A surface rich in alanine offers a binder little to grip: methyl groups make shallow hydrophobic contacts and cannot form hydrogen bonds. This is the problem posed by a largely helical site on a phenazine biosynthesis protein from Stackebrandtia, approached here with a nanobody. All structures and binding changes described are a computational model's predictions, not experimental observations.

Target sequence: MTHPSPRQVWEACVNAAITGDIAAQTAFYAEDAVLEFPFLFADGLPNRFEGRAAIGEFFAAMQSGVGATGVRVDRENSTLTLHDTTDPEVLIAEIELAVEPAGTSRYVQVVRVRDGQIVSMRDYFAGAVTGIVTGILREAR

Starting nanobody: EVQLVESGGGLVQAGGSLRLSCVASGITLRKRLLAWYRQPPGNERDWVATIVNGITLYADSVKGRFTVSRDNAKNTLYLQMNSLEPEDTATYYCWDTKDDIWGQGTLVTVSS

Computed backbone of the complex, before any changes:
Amino acid sequence: MTHPSPRQVWEACVNAAITGDIAAQTAFYAEDAVLEFPFLFADGLPNRFEGRAAIGEFFAAMQSGVGATGVRVDRENSTLTLHDTTDPEVLIAEIELAVEPAGTSRYVQVVRVRDGQIVSMRDYFAGAVTGIVTGILREAR
Amino acid sequence: EVQLVESGGGLVQAGGSLRLSCVASGITLRKRLLAWYRQPPGNERDWVATIVNGITLYADSVKGRFTVSRDNAKNTLYLQMNSLEPEDTATYYCWDTKDDIWGQGTLVTVSS
């Protein structure tokens, strides 16, 4: 049985995120998917979200919170590089995100896609992005 | 009870067109990730197309010839198939990923 490739799924999910389409972004995750932020160490804040419902709530909080910050992504100066691995389910994405006014952030995602759905997203962000995400999570609590 | 019912299959000559429908009951298709798959005779199911809101994905073998779409008011998923080839002969299924539900399928036969 064939399915959409991990590259197709990841790219479509990113497109949904960029356009602010939370329903589409969330729908690419499996029902029992896990979203993790391995570099997020902030007191009282979660760095692991289990299940499509919790992941969707996180995305909605980020969309609302990012809008309130005035932070803007400079797409022309941002890059996304995908690497296949020897595991056909696993991708590694290198992300260089140009964000005004905060500057450039570099981070990595390790993504497992099974049967056309994201089952594991490990998003290794740090720096200015950590501050934005933690700020939003504190307000959403 | 949740059901997906495909229709619109039939016999068509190569180069022809068909539109398949998948009508849902018991669920609302809006905002769902939906897909078309096909099973050629004696083979496994192959992915054809995916739609979620305005995002569409296509298998390389059908890109440019097939179009997936949705009518939320009619709770119906469509697959417009143009420039049909004998290799497109298969039973076509719609699939709802959220509930992991398949329709019964509709047979498309493309004659040379």

Numbering runs sequentially along each chain, without an antibody scheme. The target's helices present A12, A16, A23, A24, A27 and F28, with acidic D21 in an adjoining loop. The binder's CDR1 and CDR2 cover this patch, while its framework meets the target's N-terminal residues, M1 to P4. Each trial modifies the parent sequence, meaning the best design so far, and is judged against it.

## Trial 1: positions 58 and 97

The Y58→W/T97→L variant is predicted to bind far more weakly than the parent sequence. Beforehand, binder Y58 only grazes target Q8, and T97 in CDR3 grazes target R52 and Q117. Larger, more hydrophobic side chains may suit these polar neighbours poorly, but the variant has no reliable modelled placement to confirm this.

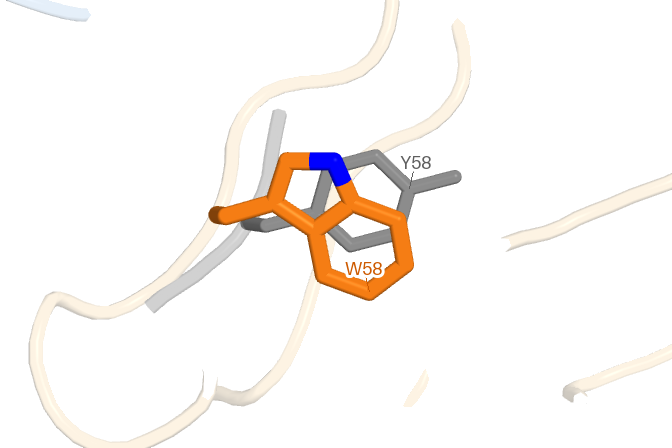
Y58→W, with no target residue near enough to draw; close-ups show old side chains in gray, new ones in orange and target residues in blue. Throughout, dashed lines are the polar contacts of just the one model drawn; the text follows the consensus of the predictions, so the two can differ.

## Trial 2: positions 31 and 53

K31→L/N53→Q leads to a predicted loss of affinity. In CDR1, leucine keeps little of the lysine's contact with target A23. In CDR2, glutamine lies against target D21, A23 and A24 but lacks the asparagine's hydrogen bond to D21. Either loss could be responsible.

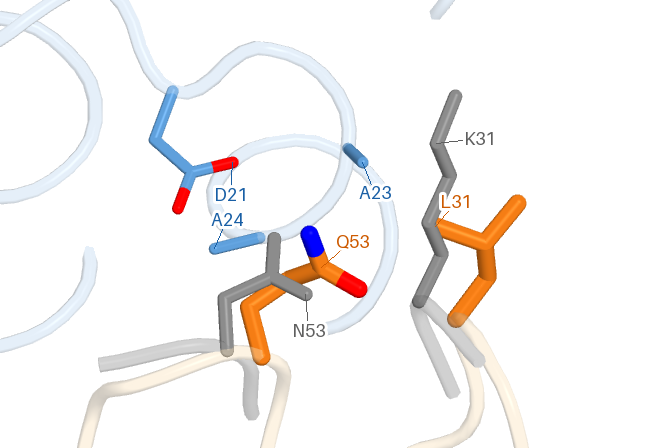
K31→L/N53→Q beside target D21, A23 and A24.

## Trial 3: positions 52 and 58

For V52→L/Y58→I, the prediction is greatly reduced binding. Binder V52 normally rests on target A24 and F28, while Y58 skims target Q8. Leucine changes the shape of a hydrophobic contact and isoleucine removes an aromatic ring, but the resulting complex is too uncertain to show which matters.

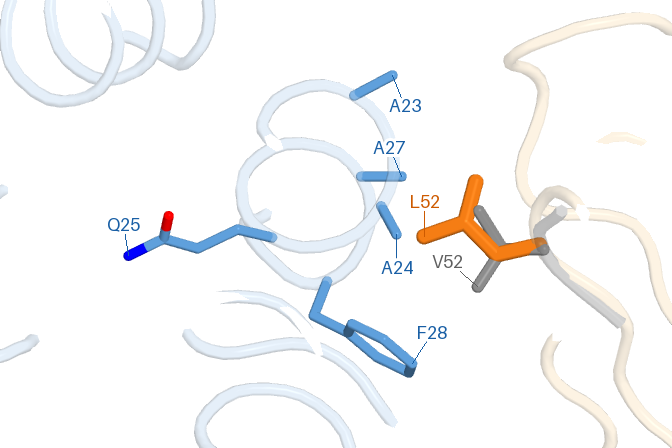
V52→L, laid onto the earlier design's pose, with target A23, A24, Q25, A27 and F28.

## Trial 4: positions 33 and 97

Computed affinity following L33→N/T97→W turns out much lower. Binder L33 covers target A27 and F28 in the parent sequence, and a polar amide is plausibly a poor replacement there. Tryptophan also adds bulk near target R52 and Q117. No dependable binding geometry emerges to separate these effects.

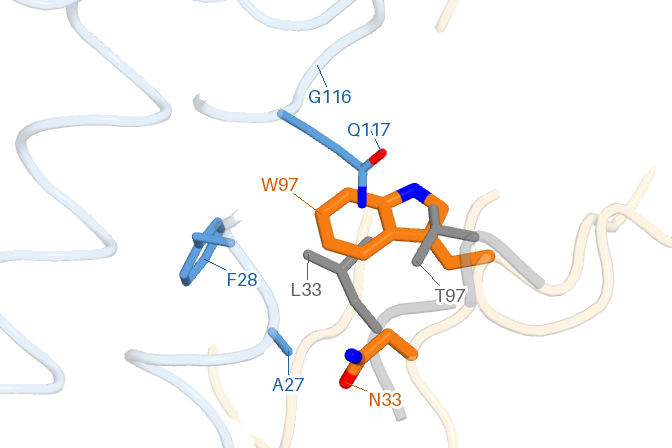
L33→N/T97→W with target A27, F28, G116 and Q117.

## Trial 5: positions 50 and 53

Within the binder, T50→I/N53→R sharply decreases predicted affinity. T50 has only a glancing contact with target P4, whereas N53 hydrogen-bonds to target D21. Arginine might seem a natural partner for that carboxylate, yet the variant cannot be placed with confidence, so there is no evidence of a salt bridge.

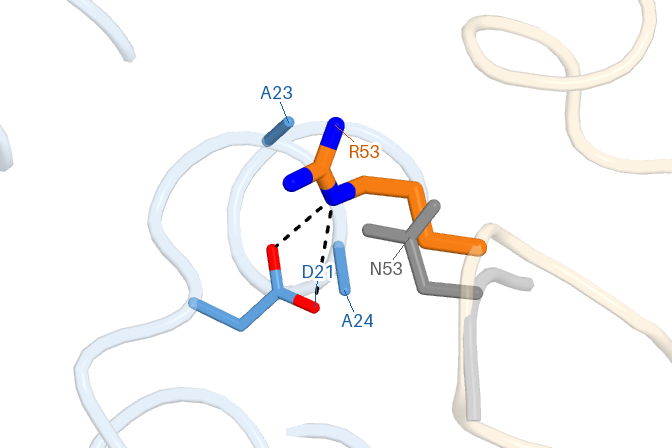
N53→R near target D21, A23 and A24.

## Trial 6: positions 52 and 53

The predicted change in binding for V52→Y/N53→D is a decrease. Tyrosine extends the valine's contacts from target A24 and F28 to A23 and A27, but aspartate replaces the hydrogen bond to target D21 with a nearby like charge. Elsewhere, binder L33 loses target A27 and I55 loses A16, while L57 gains Q8 and W47 gains a hydrogen bond between its backbone and that of T2. Repulsion, disturbed packing or both may outweigh the additions.

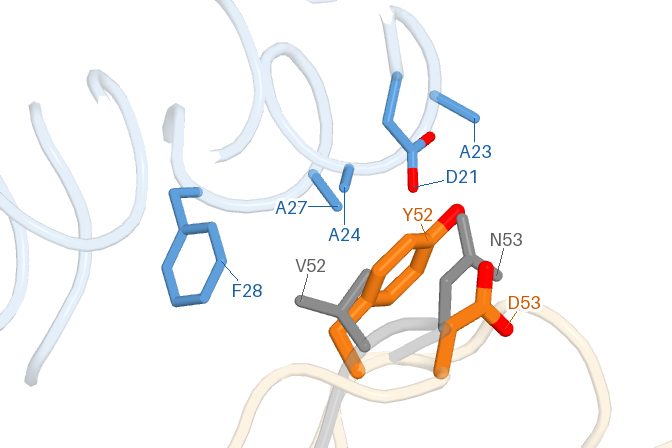
V52→Y/N53→D with target D21, A23, A24, A27 and F28.

## Trial 7: position 57

The L57→F variant is expected to bind more weakly than the parent sequence. Leucine at this CDR2 position sits against target A12, and phenylalanine additionally reaches P4, Q8 and F28. The contacts alone do not explain the loss, although a rigid ring may fit less comfortably. Touching more of the target need not mean fitting it better.

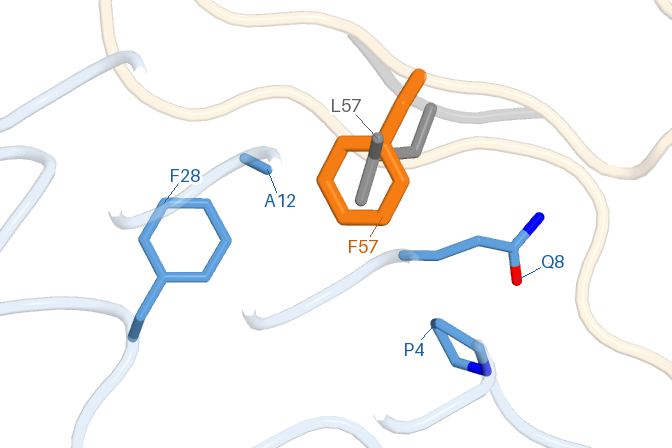
L57→F among target P4, Q8, A12 and F28.

## Trial 8: position 53

N53→R alone brings a predicted loss of affinity. The asparagine's hydrogen bond and packing with target D21 give way to an uncertain complex, suggesting that opposite charge cannot compensate for unsuitable length or shape. The loss is milder than in trial 5, so T50→I may have added to the penalty there.

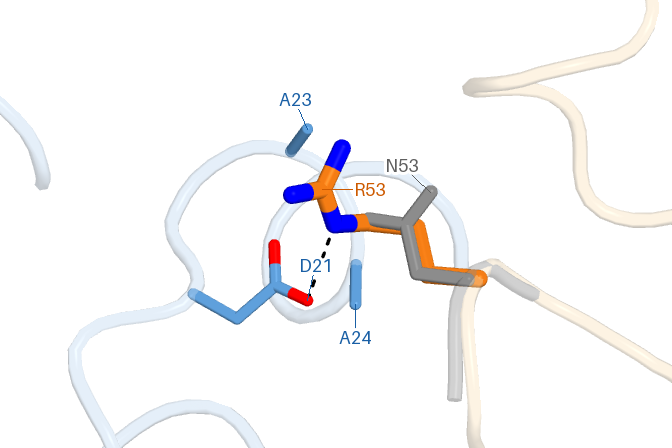
N53→R alongside target D21, A23 and A24.

## Trial 9: positions 52 and 53

With V52→I/N53→Y, the prediction is a severe reduction in binding. Isoleucine modestly enlarges the side chain that meets target A24 and F28, while tyrosine puts a ring in place of the amide bonded to target D21. The latter is the more drastic chemical change, but without a trustworthy structure neither can be singled out.

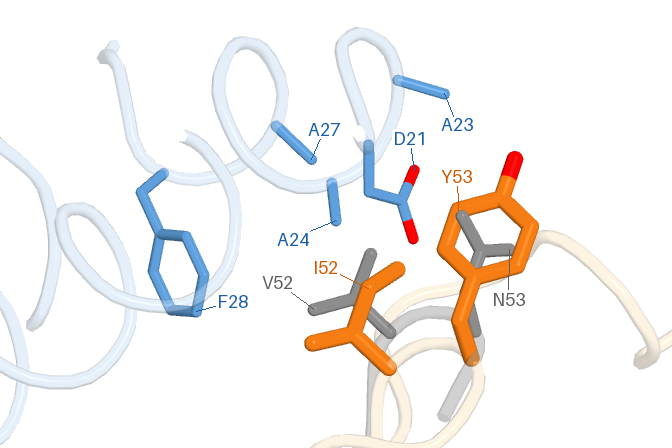
V52→I/N53→Y with target D21, A23, A24, A27 and F28.

## Trial 10: position 31

Modelled affinity after K31→N turns out much higher. Asparagine lies against target A23, as lysine does. Binder I55 gains contact with target A12, and N53 keeps its hydrogen bond to target D21 while ceasing to pack against it. These small shifts do not readily explain so large a gain; perhaps a shorter, neutral side chain lets the loops settle better. This variant becomes the parent sequence.

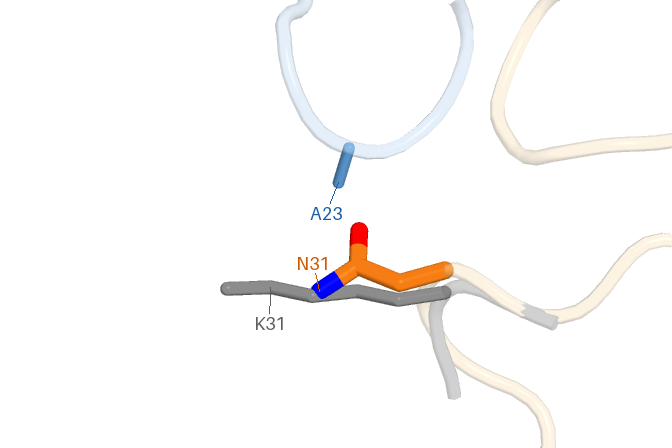
K31→N beside target A23.

## Trial 11: position 53

The N53→S substitution greatly decreases the binder's predicted affinity. Serine, like asparagine, hydrogen-bonds to target D21, so the contacts leave the result unexplained. One possibility is that the longer amide makes this bond at a distance that better suits the rest of CDR2.

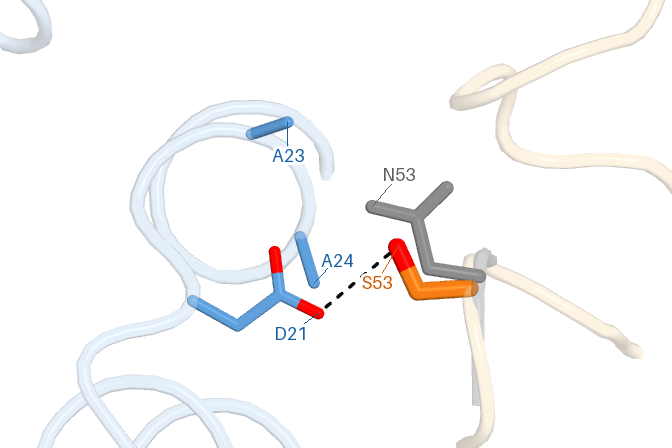
N53→S with target D21, A23 and A24.

## Trial 12: positions 52 and 53

For V52→T/N53→W, the computed change in binding is a large decrease. Threonine brings a hydroxyl to the position facing nonpolar target A24 and F28, and tryptophan replaces the compact partner of target D21. Both are plausible liabilities, though the variant's contacts cannot be reliably assigned.

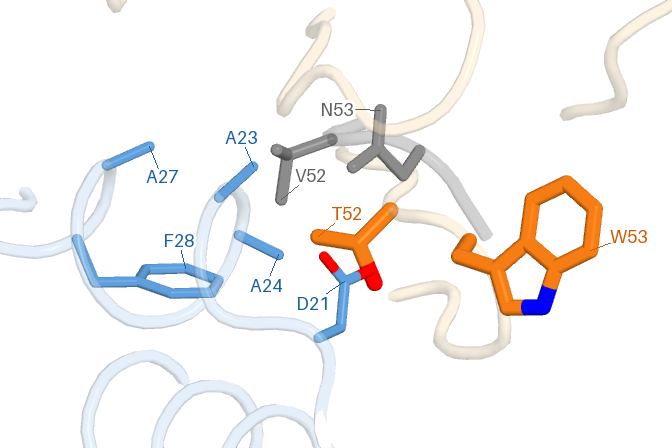
V52→T/N53→W near target D21, A23, A24, A27 and F28.

## Trial 13: positions 33 and 57

Against the parent sequence, L33→I/L57→Y is predicted to bind far more weakly. Binder L33 ordinarily meets target A27 and F28, and L57 meets A12. The variant finds no well-defined placement. Tyrosine echoes the unfavorable ring of trial 7, but altered branching at position 33 may also contribute.

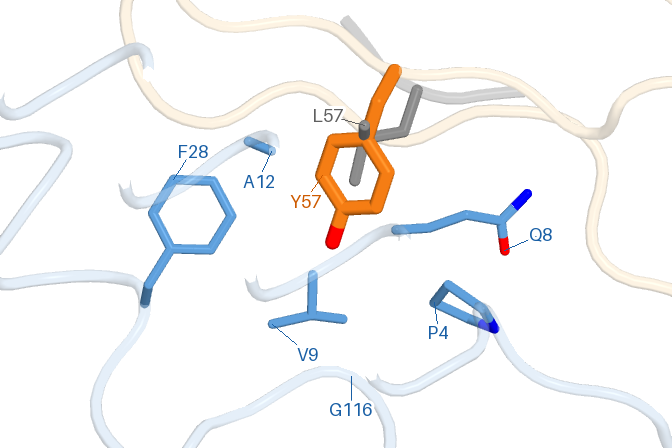
L57→Y among target P4, Q8, V9, A12, F28 and G116.

## Trial 14: positions 33 and 98

L33→F/K98→Y produces a large predicted loss of affinity. Rings replace both the leucine on target A27 and F28 and a CDR3 lysine that just brushes target R52. Stacking with F28 is conceivable, but no credible complex supports it, and crowding is an equally untested explanation for the loss.

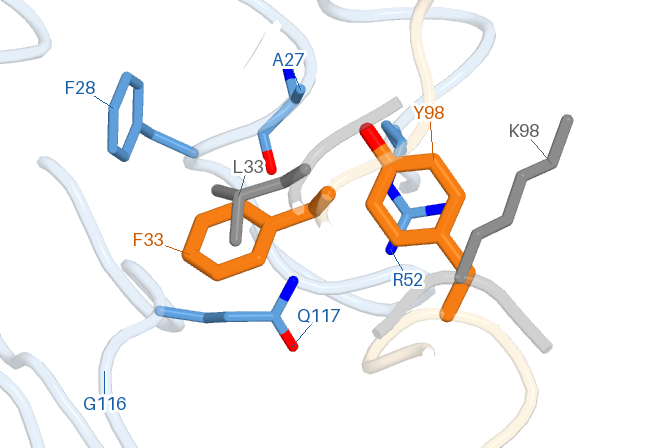
L33→F/K98→Y with target A27, F28, R52, G116 and Q117.

## Trial 15: position 30

For R30→S, the prediction is essentially no effect on binding. Neither side chain at this CDR1 position maintains contact with the target, which probably explains why removing a charge matters so little. The parent sequence keeps R30.

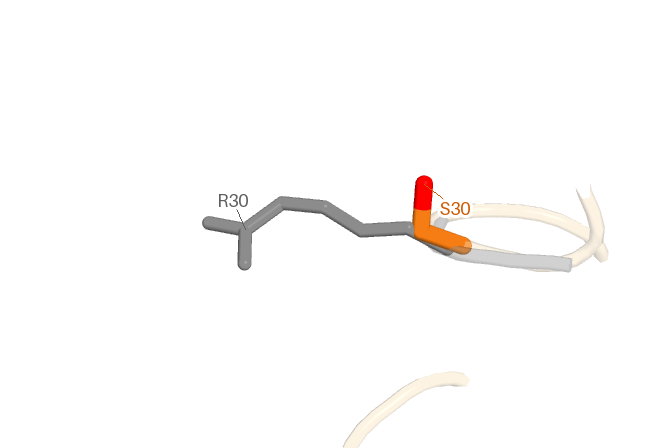
R30→S, with no target residue close enough to draw.

## Trial 16: positions 55 and 58

Predicted affinity following I55→P/Y58→D is much lower. In the parent sequence, I55 spans target A12, A16 and F28, and the backbone of Y58 hydrogen-bonds to target Q8. Proline holds none of that packing, and aspartate scarcely reaches Q8. Binder V52 gains target A27, but K98 comes close to the likewise positive target R52. Lost hydrophobic cover, the lost bond and repulsion may all contribute.

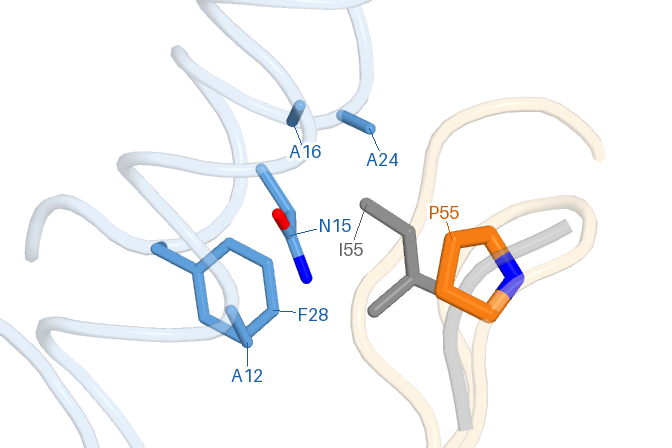
I55→P with target A12, N15, A16, A24 and F28.

## Trial 17: positions 52 and 97

Within the binder, V52→I/T97→Q increases predicted affinity. Isoleucine preserves the valine's contacts with target A24 and F28. Where threonine merely skims target Q117, glutamine hydrogen-bonds to it and to the backbone of target A27. Binder L57 also gains target F28, while Y37 stops packing against H3 and I55 against A12. Glutamine's longer polar reach is an attractive explanation, but neither substitution is tested alone. Both are carried forward.

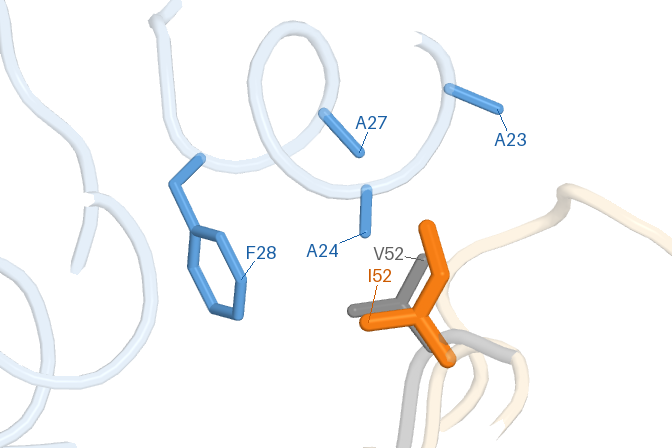
V52→I beside target A23, A24, A27 and F28.

## The resulting design

The best design overall carries K31→N/V52→I/T97→Q. It is predicted to bind far better than the starting nanobody, and its interface is modelled with confidence.

Final sequence: EVQLVESGGGLVQAGGSLRLSCVASGITLRNRLLAWYRQPPGNERDWVATIINGITLYADSVKGRFTVSRDNAKNTLYLQMNSLEPEDTATYYCWDQKDDIWGQGTLVTVSS

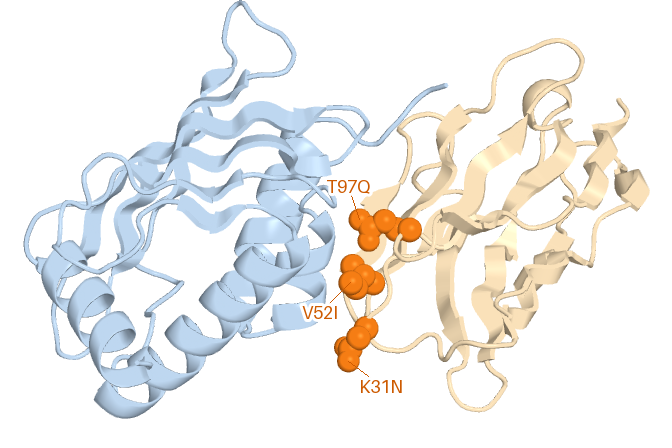
The whole final complex, with the target in pale blue, the binder in pale orange and the side chains that differ from the start as orange spheres.

## What the target asks of a binder

The predictions favor medium-sized aliphatic side chains over the target's helices. Binder L33, I52, I55 and L57 all converge on target F28, and they also cover A27, A24, A16 and A12, respectively. The framework holds the target's N-terminus: binder Y37, E44, R45 and W102 meet M1, R45 and W47 hydrogen-bond to T2 through their backbones, and W47 rests on H3, P4 and Q8. These framework positions are never varied, so their tolerance is unknown.

Around the hydrophobic patch, the predictions favor neutral amides: binder N31 against target A23, N53 bonded to D21, and Q97 linking Q117 with the backbone of A27. The evidence is most direct for N31 and N53, where single substitutions isolate the effect. Binder Y58, whose backbone bonds to target Q8, also appears worth keeping, although it is only ever replaced in pairs.

The predictions argue against a ring at binder position 57 and against replacing N53, even with a residue that offers opposite charge or keeps the hydrogen bond. Paired substitutions suggest, less firmly, avoiding changes to L33, proline at 55, hydrophobic bulk at 97 and like charges near target D21 or R52. This site appears to reward closely fitted aliphatic packing, bordered by amides of suitable reach.